Scientist: The binder covers a patch of a thioredoxin family protein from Bacteroidota, made of loops with exposed aromatic rings and a neighbouring helical stretch.

The target sequence is MVATAFVPQDTTFHTSLAEARAIAQKEDKAILMVFAGSDWCRPCMQFKKEILESAEFSDFAGKKIVLLYLDFPTRKKNQLPEEQKKQNEKLAAQYNQQGSFPHIVLLDKNEKVLSTIKFHNQTPADFINECKKHLAS

The starting binder, a 66-residue minibinder, is SEEDKEDFKNFFEMGKRILELRGGSKEALERFEKRMKKYLAENPNAEPAEVIREIFKIMKEALEEQ

Predicted starting complex, target first:
Amino acid sequence: MVATAFVPQDTTFHTSLAEARAIAQKEDKAILMVFAGSDWCRPCMQFKKEILESAEFSDFAGKKIVLLYLDFPTRKKNQLPEEQKKQNEKLAAQYNQQGSFPHIVLLDKNEKVLSTIKFHNQTPADFINECKKHLAS
Amino acid sequence: SEEDKEDFKNFFEMGKRILELRGGSKEALERFEKRMKKYLAENPNAEPAEVIREIFKIMKEALEEQ
């Protein structure tokens, strides 16, 4: 039997800060908080496809961070449940005051801001290394 | 289109809620509404990304002026 190497293609996209923090505390990880516009923001779509869905990022998220993905869709058919929308708006008011999209904030497990990370079409490895600069060894 | 107008209304209302959450006064909200209505009237064919950037830009200006 020929075994094909299976690389997880999907990182869990958490949508609850409370859940992401609980996991981060239990597993001693940071939180990567992403503000995105899934149905209108083309750089957000590129970031998701090229970084968040990469094998390199899946490995990174399995070891060092919990991905918290906060969506802001515009289309009526894509609107989020009210409680999710309220959380996302509250977090945008707190962490994305300039209203940039994508906006990427690295938090520690106690929700302390470690850095913002810019997406500028870097490779997955370079993006991950930028995050790692702010993480404890 | 009628769907685009509804989508922009949803984002406009989101912008007002975020402005309040950031401590915007009634005067800041009125400035936001006035400027957003002017922008939309002057830019009837704006793409969603442009409108959303303008929402946050005007929100920031309204907060800075209170």

How do they meet?

Colleague: The binder's first helix runs along target residues F72 to K76 and past E89 and A93. Its third helix faces the target's W40 and the loop from Q98 to F101. The structures and all effects on binding come from computation, not experiment. Each candidate is compared with the incumbent, the best design so far.

Scientist: Binder D7 rests against the target's T74 and R75 and hydrogen-bonds to the K76 backbone. Can D7→R out-bind the starting design?

Colleague: No, the prediction is a tie. The arginine hydrogen-bonds to the target's T74 and D39 backbone, but brings positive charge near R75. Those effects may cancel.

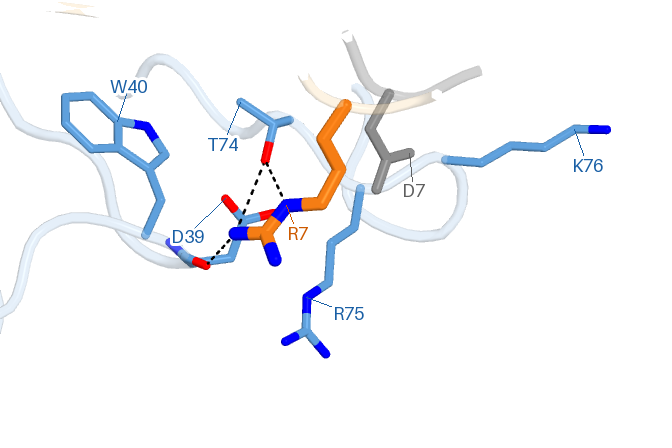
D7→R beside target D39, T74, R75 and K76, with the old side chain gray, the new one orange and target residues blue. Throughout, dashed lines are the polar contacts of just the one model drawn; the text goes by what most predictions agree on, which may be fewer bonds.

Scientist: Is D7→Y, at that same spot, expected to increase affinity?

Colleague: No change is expected. The tyrosine touches only the target's T74. Elsewhere, binder R22 gains hydrogen bonds to the target backbone while F11 and F56 lose some aromatic contact. Position 7 seems tolerant.

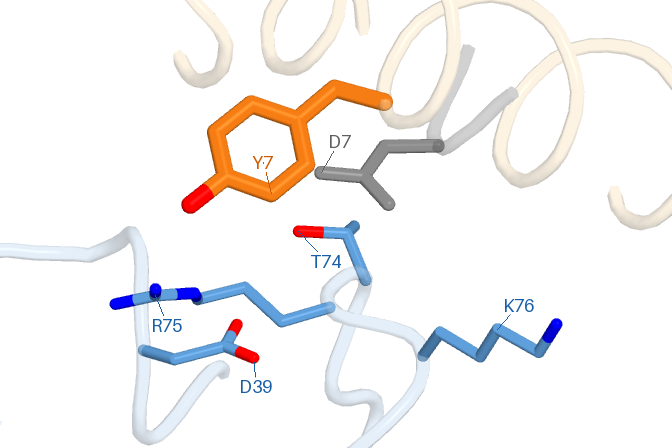
D7→Y with target D39, T74, R75 and K76.

Scientist: Binder F11 nestles against the target's W40, F72, P73 and T74, and binder P48 grazes W40. What's the likely effect of D7→L, F11→L and P48→E together?

Colleague: Likely no real change. L7 contacts T74, L11 only brushes it, and E48 lies against W40. Either the ring at 11 is dispensable or the other edits compensate.

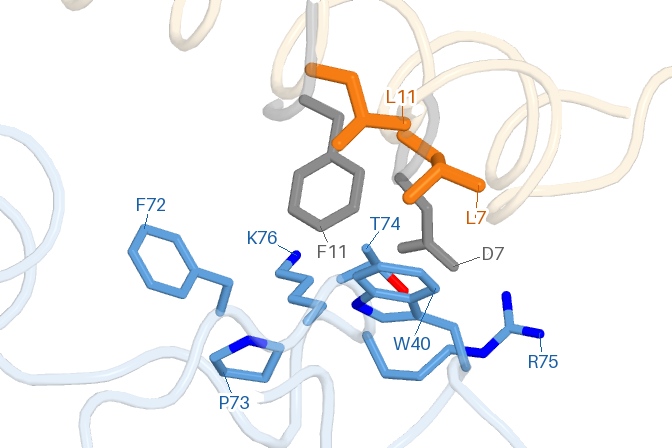
F11→L and D7→L with target W40 and F72 through K76.

Scientist: Binder R17 forms a salt bridge with the target's E89, near K85, and binder I18 touches E89 and A93. With F11→Y, R17→E and I18→T, does the binder hold on as well?

Colleague: No, it is predicted to hold on far less well, and it has no reliable placement. A glutamate facing E89 could repel, and threonine offers less nonpolar surface, but no edit can be singled out.

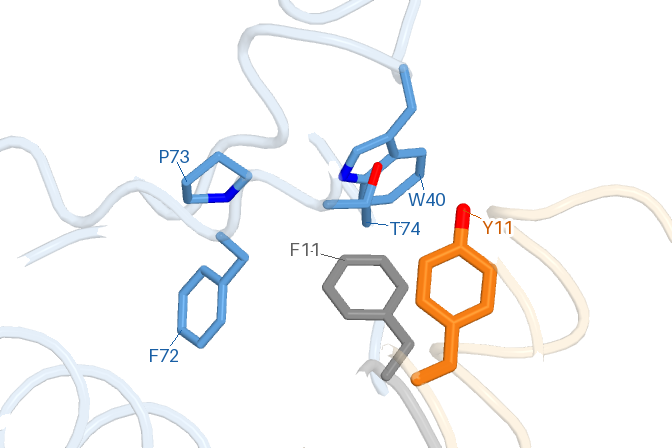
F11→Y with target W40, F72, P73 and T74.

Scientist: Binder L21, like I18, lies against the target's E89 and A93. Is the combination of D7→E, I18→W and L21→M a gain in affinity?

Colleague: No, predicted affinity drops sharply, and the binder's position becomes uncertain. Tryptophan may be too bulky against the target helix, though it is not tested alone.

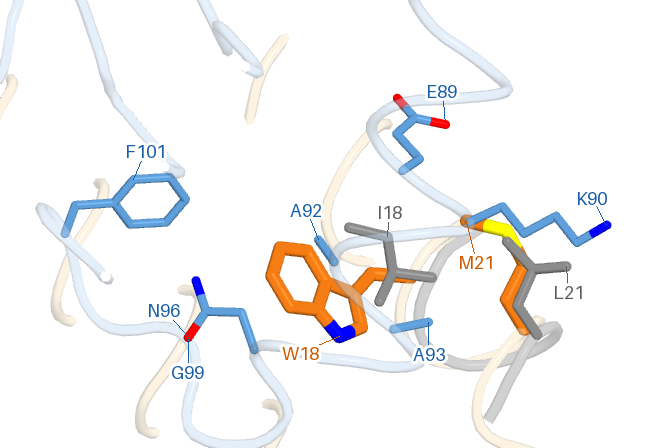
I18→W and L21→M with target E89, K90, A92 and A93.

Scientist: Binder I52 touches the target's W40. Can a candidate with D7→S, F11→W and I52→V out-bind the incumbent?

Colleague: No, they tie in the predictions. S7 hydrogen-bonds to the target's T74, W11 keeps most of the phenylalanine's partners, and V52 contacts W40 and F101. These look like workable replacements that add little together.

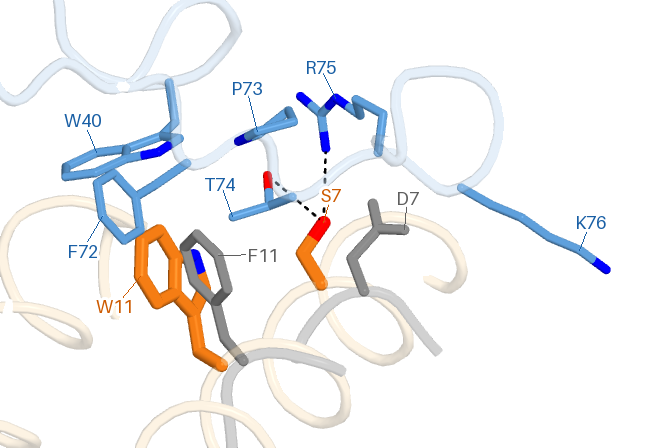
F11→W and D7→S with target W40 and F72 through K76.

Scientist: Is I52→W, again beside the target's W40, expected to raise affinity?

Colleague: No, it is expected to stay level. The tryptophan reaches the target's W40, F72 and F101, but binder F11 loses F72 and binder F56 loses F101. The large ring seems to take over its neighbours' contacts.

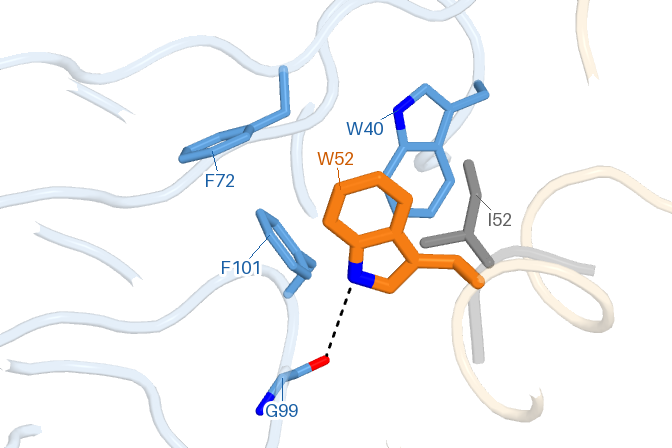
I52→W with target W40, F72, G99 and F101.

Scientist: Binder N10 only skims the target's T74. What's the likely effect of N10→R?

Colleague: Likely a gain in binding, and this candidate becomes the incumbent. The arginine hydrogen-bonds to the target's T74 backbone and lies along K76 and Q79. Its length probably lets it use surface that asparagine cannot reach. The gain comes even though binder F11 slips off F72 and F56 off F101.

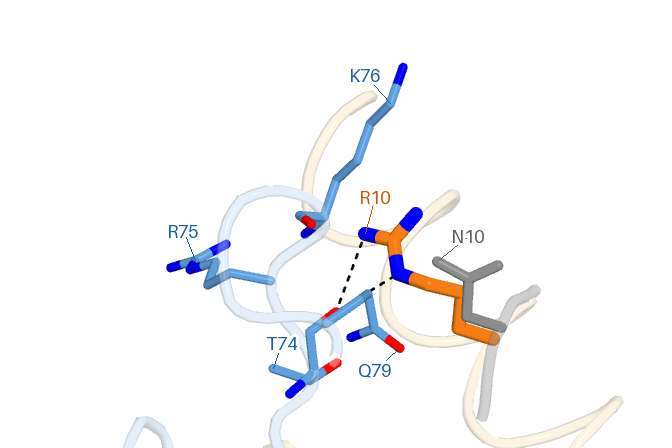
N10→R with target T74, R75, K76 and Q79.

Scientist: Binder F11 now touches the target's W40 and T74, and L21 sits by E89 and A93. Binder R22 contacts A93 and Q97, hydrogen-bonding to the Q97 backbone. Does binding hold up with F11→A, L21→N and R22→V?

Colleague: No, modelled binding is much weaker, with no dependable docking. The edits remove a ring, make a nonpolar contact polar and delete a hydrogen-bonding side chain, so the damage may be shared.

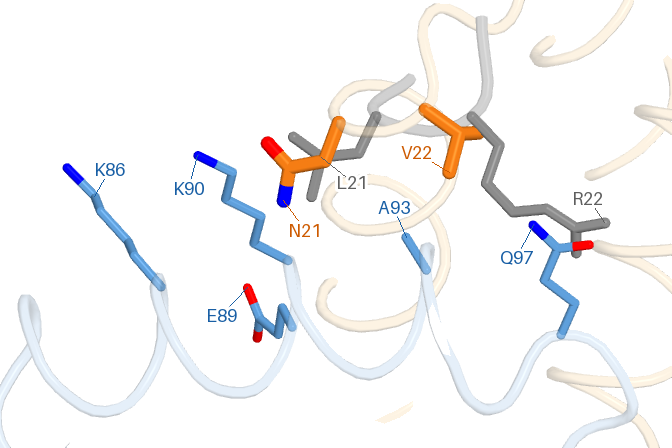
R22→V and L21→N with target E89, K90, A93 and Q97.

Scientist: Binder F56 lies over the target's Q98 and G99. Do F11→L, L21→P and F56→Y together improve affinity?

Colleague: No, computed affinity falls steeply. L11 keeps only the target's T74 and P21 only A93, while Y56 spans Q97 to G99. Proline lacks the backbone hydrogen a helix needs, making it a plausible culprit, but it is not isolated.

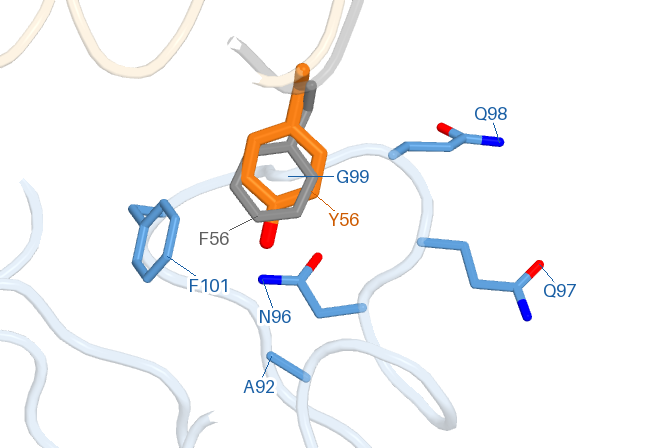
F56→Y with target N96 through G99 and F101.

Scientist: R22→K keeps the positive charge beside the target's A93 and Q97. Can it out-bind the incumbent?

Colleague: No, it is predicted to fall short. Lysine still touches A93 and hydrogen-bonds to Q97, but loses the bond to that residue's backbone and the snug contact with it. Arginine's broad, flat tip apparently matters beyond its charge.

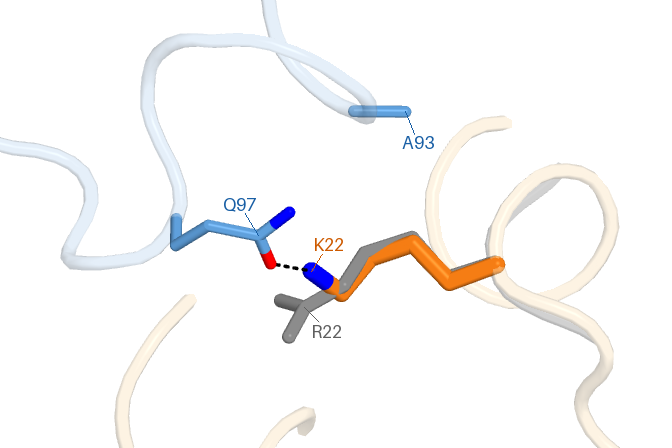
R22→K with target A93 and Q97.

Scientist: In the incumbent, binder I52 contacts the target's W40 and F101. Is I52→V alone expected to increase affinity?

Colleague: No change is expected, so isoleucine stays. Valine touches both rings too, suggesting that the extra carbon contributes little.

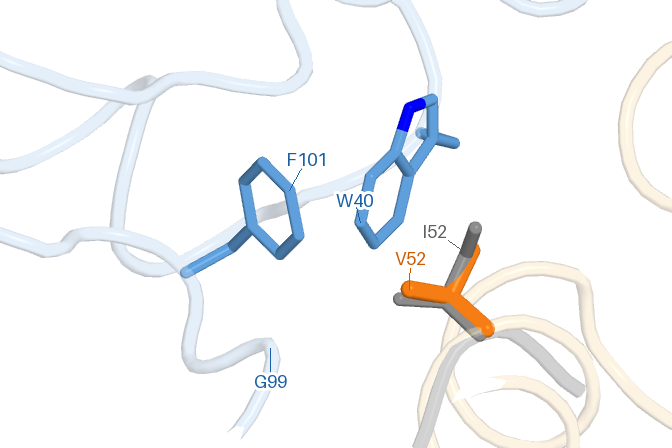
I52→V with target W40, G99 and F101.

Scientist: Binder M14 leans on the target's E89, R22 holds Q97, and P48 now rests on W40. What's the likely effect of M14→D, R22→L and P48→S?

Colleague: Likely a large loss, with no trustworthy arrangement of the complex. Aspartate would put negative charge near E89, and leucine cannot make arginine's hydrogen bond. The serine's share is unknown.

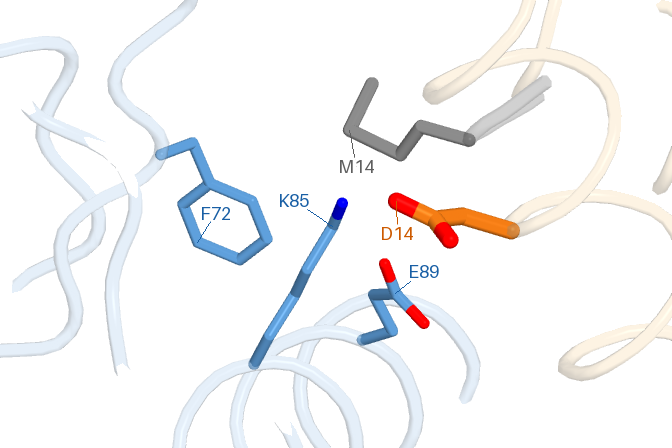
M14→D with target F72, K85 and E89.

Scientist: With only M14→F, next to the target's E89, does the binder hold on as well?

Colleague: No, its predicted hold is far weaker. The ring contacts the target's F72 as well as E89, but binder D4 and D7 lose their salt bridges to R75. A rigid, bulky side chain here may shift the helix away from those partners.

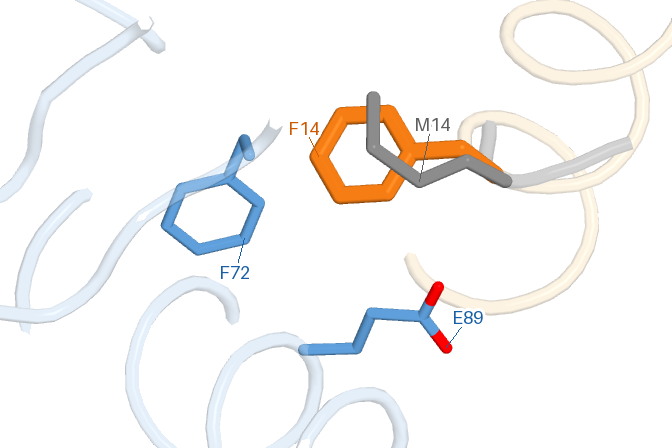
M14→F with target F72 and E89.

Scientist: Is M14→Q, facing the same glutamate, a gain-of-affinity edit?

Colleague: No, predicted affinity is unchanged. Glutamine keeps the contact with E89 and adds a hydrogen bond, while binder contacts around the target's W40 reshuffle. The position seems to accept a slim, flexible, uncharged side chain, polar or not.

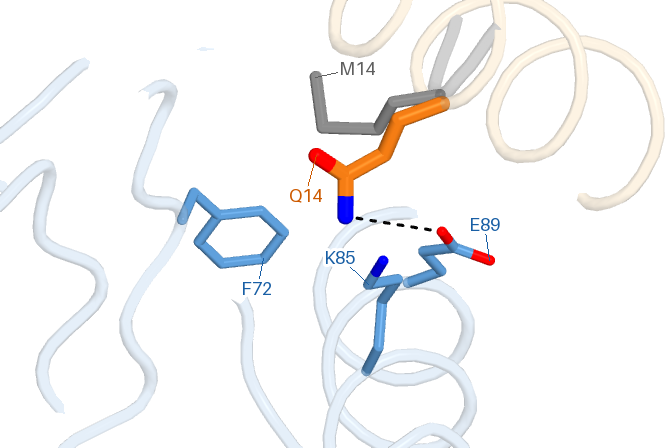
M14→Q with target F72, K85 and E89.

Scientist: Can F56→M, replacing the ring over the target's Q98 and G99, out-bind the incumbent?

Colleague: No, it falls short in the predictions. Methionine touches G99 and F101 but leaves Q98, and binder P48 and A49 lose W40. Binder K60 gains a hydrogen bond to Q98, which does not make up the difference. A flat ring probably sits better over the backbone that glycine leaves exposed.

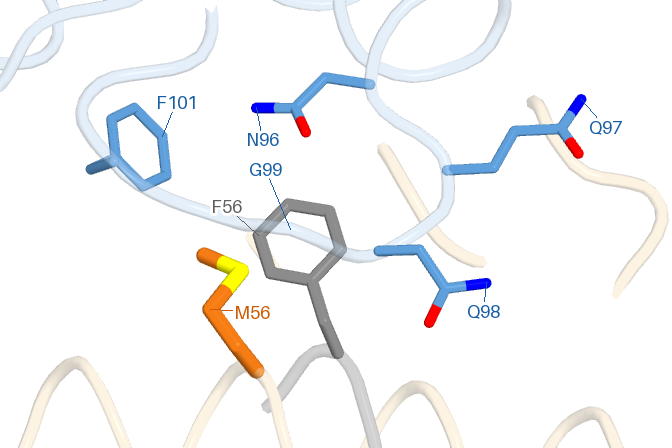
F56→M with target N96 through G99 and F101.

Scientist: Binder K60 has no lasting target contact in the incumbent. Is K60→M expected to increase affinity?

Colleague: No, a decrease is expected. Methionine settles against the target's Q98, and binder F11 and F56 gain contacts, so the contacts do not explain the loss.

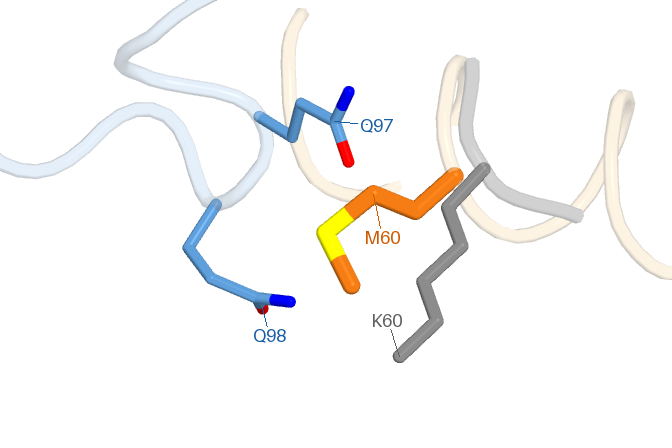
K60→M with target Q97 and Q98.

Scientist: Binder M59, like K60, makes no steady contact, while I52 touches the target's W40 and F101. What's the likely effect of I52→V, M59→I and K60→R?

Colleague: Likely a gain, and all three edits join the incumbent. V52 keeps both rings, I59 stays off the target, and R60 lies against the target's Q98 and hydrogen-bonds to its backbone. Binder R22 adds a hydrogen bond to Q97, and F56 regains F101. Since I52→V ties alone, R60 is an appealing explanation, but its effect cannot be separated from that of the other edits.

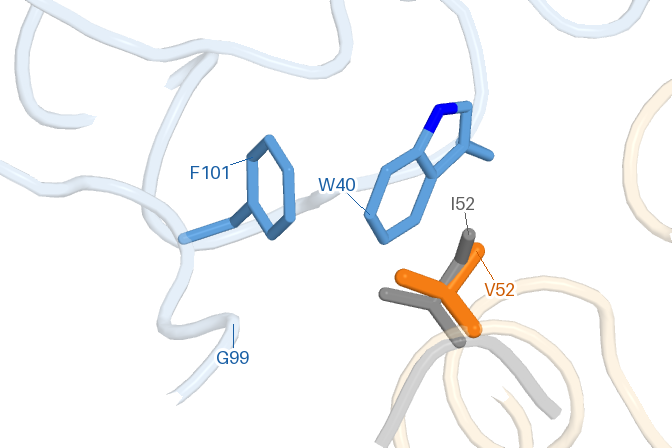
I52→V with target W40, G99 and F101.

Scientist: Which design is best overall?

Colleague: That last candidate, carrying N10→R, I52→V, M59→I and K60→R. It is predicted to bind far better than the start, with a confidently modelled interface.

Its sequence is SEEDKEDFKRFFEMGKRILELRGGSKEALERFEKRMKKYLAENPNAEPAEVVREIFKIIREALEEQ

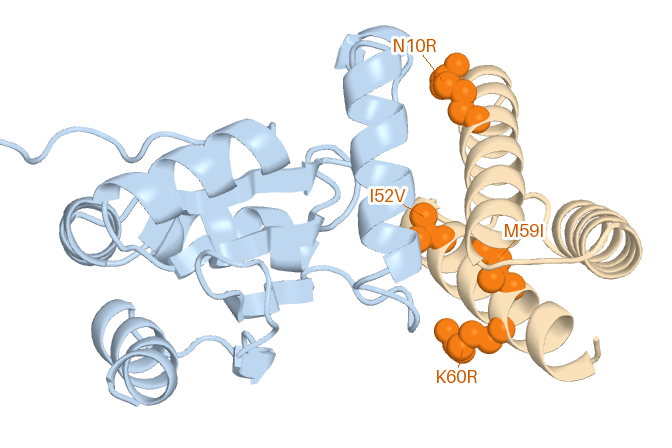
The final complex, with the target pale blue, the binder pale orange and side chains that differ from the start as orange spheres.

Scientist: So what does this target want from a binder?

Colleague: The predictions favor arginines that reach the backbone of its loops: binder R10 to T74, R22 to Q97 and, less certainly, R60 to Q98. They favor a ring at binder position 56, over the target's G99 and F101, and a slim, uncharged side chain at 14.

The target's W40 is covered by nonpolar binder residues, including F11 and V52, with some freedom in size. Along the target's E89 and A93, the best design keeps the R17 salt bridge and the aliphatic I18 and L21, although those positions are only changed in combinations. Binder position 7 is permissive, even though its aspartate pairs with the target's R75.

The predictions disfavor phenylalanine at binder position 14, lysine at 22 and methionine at 56 or 60. Combined edits also suggest avoiding acidic side chains facing the target's E89, great bulk at 18 and proline within the first helix.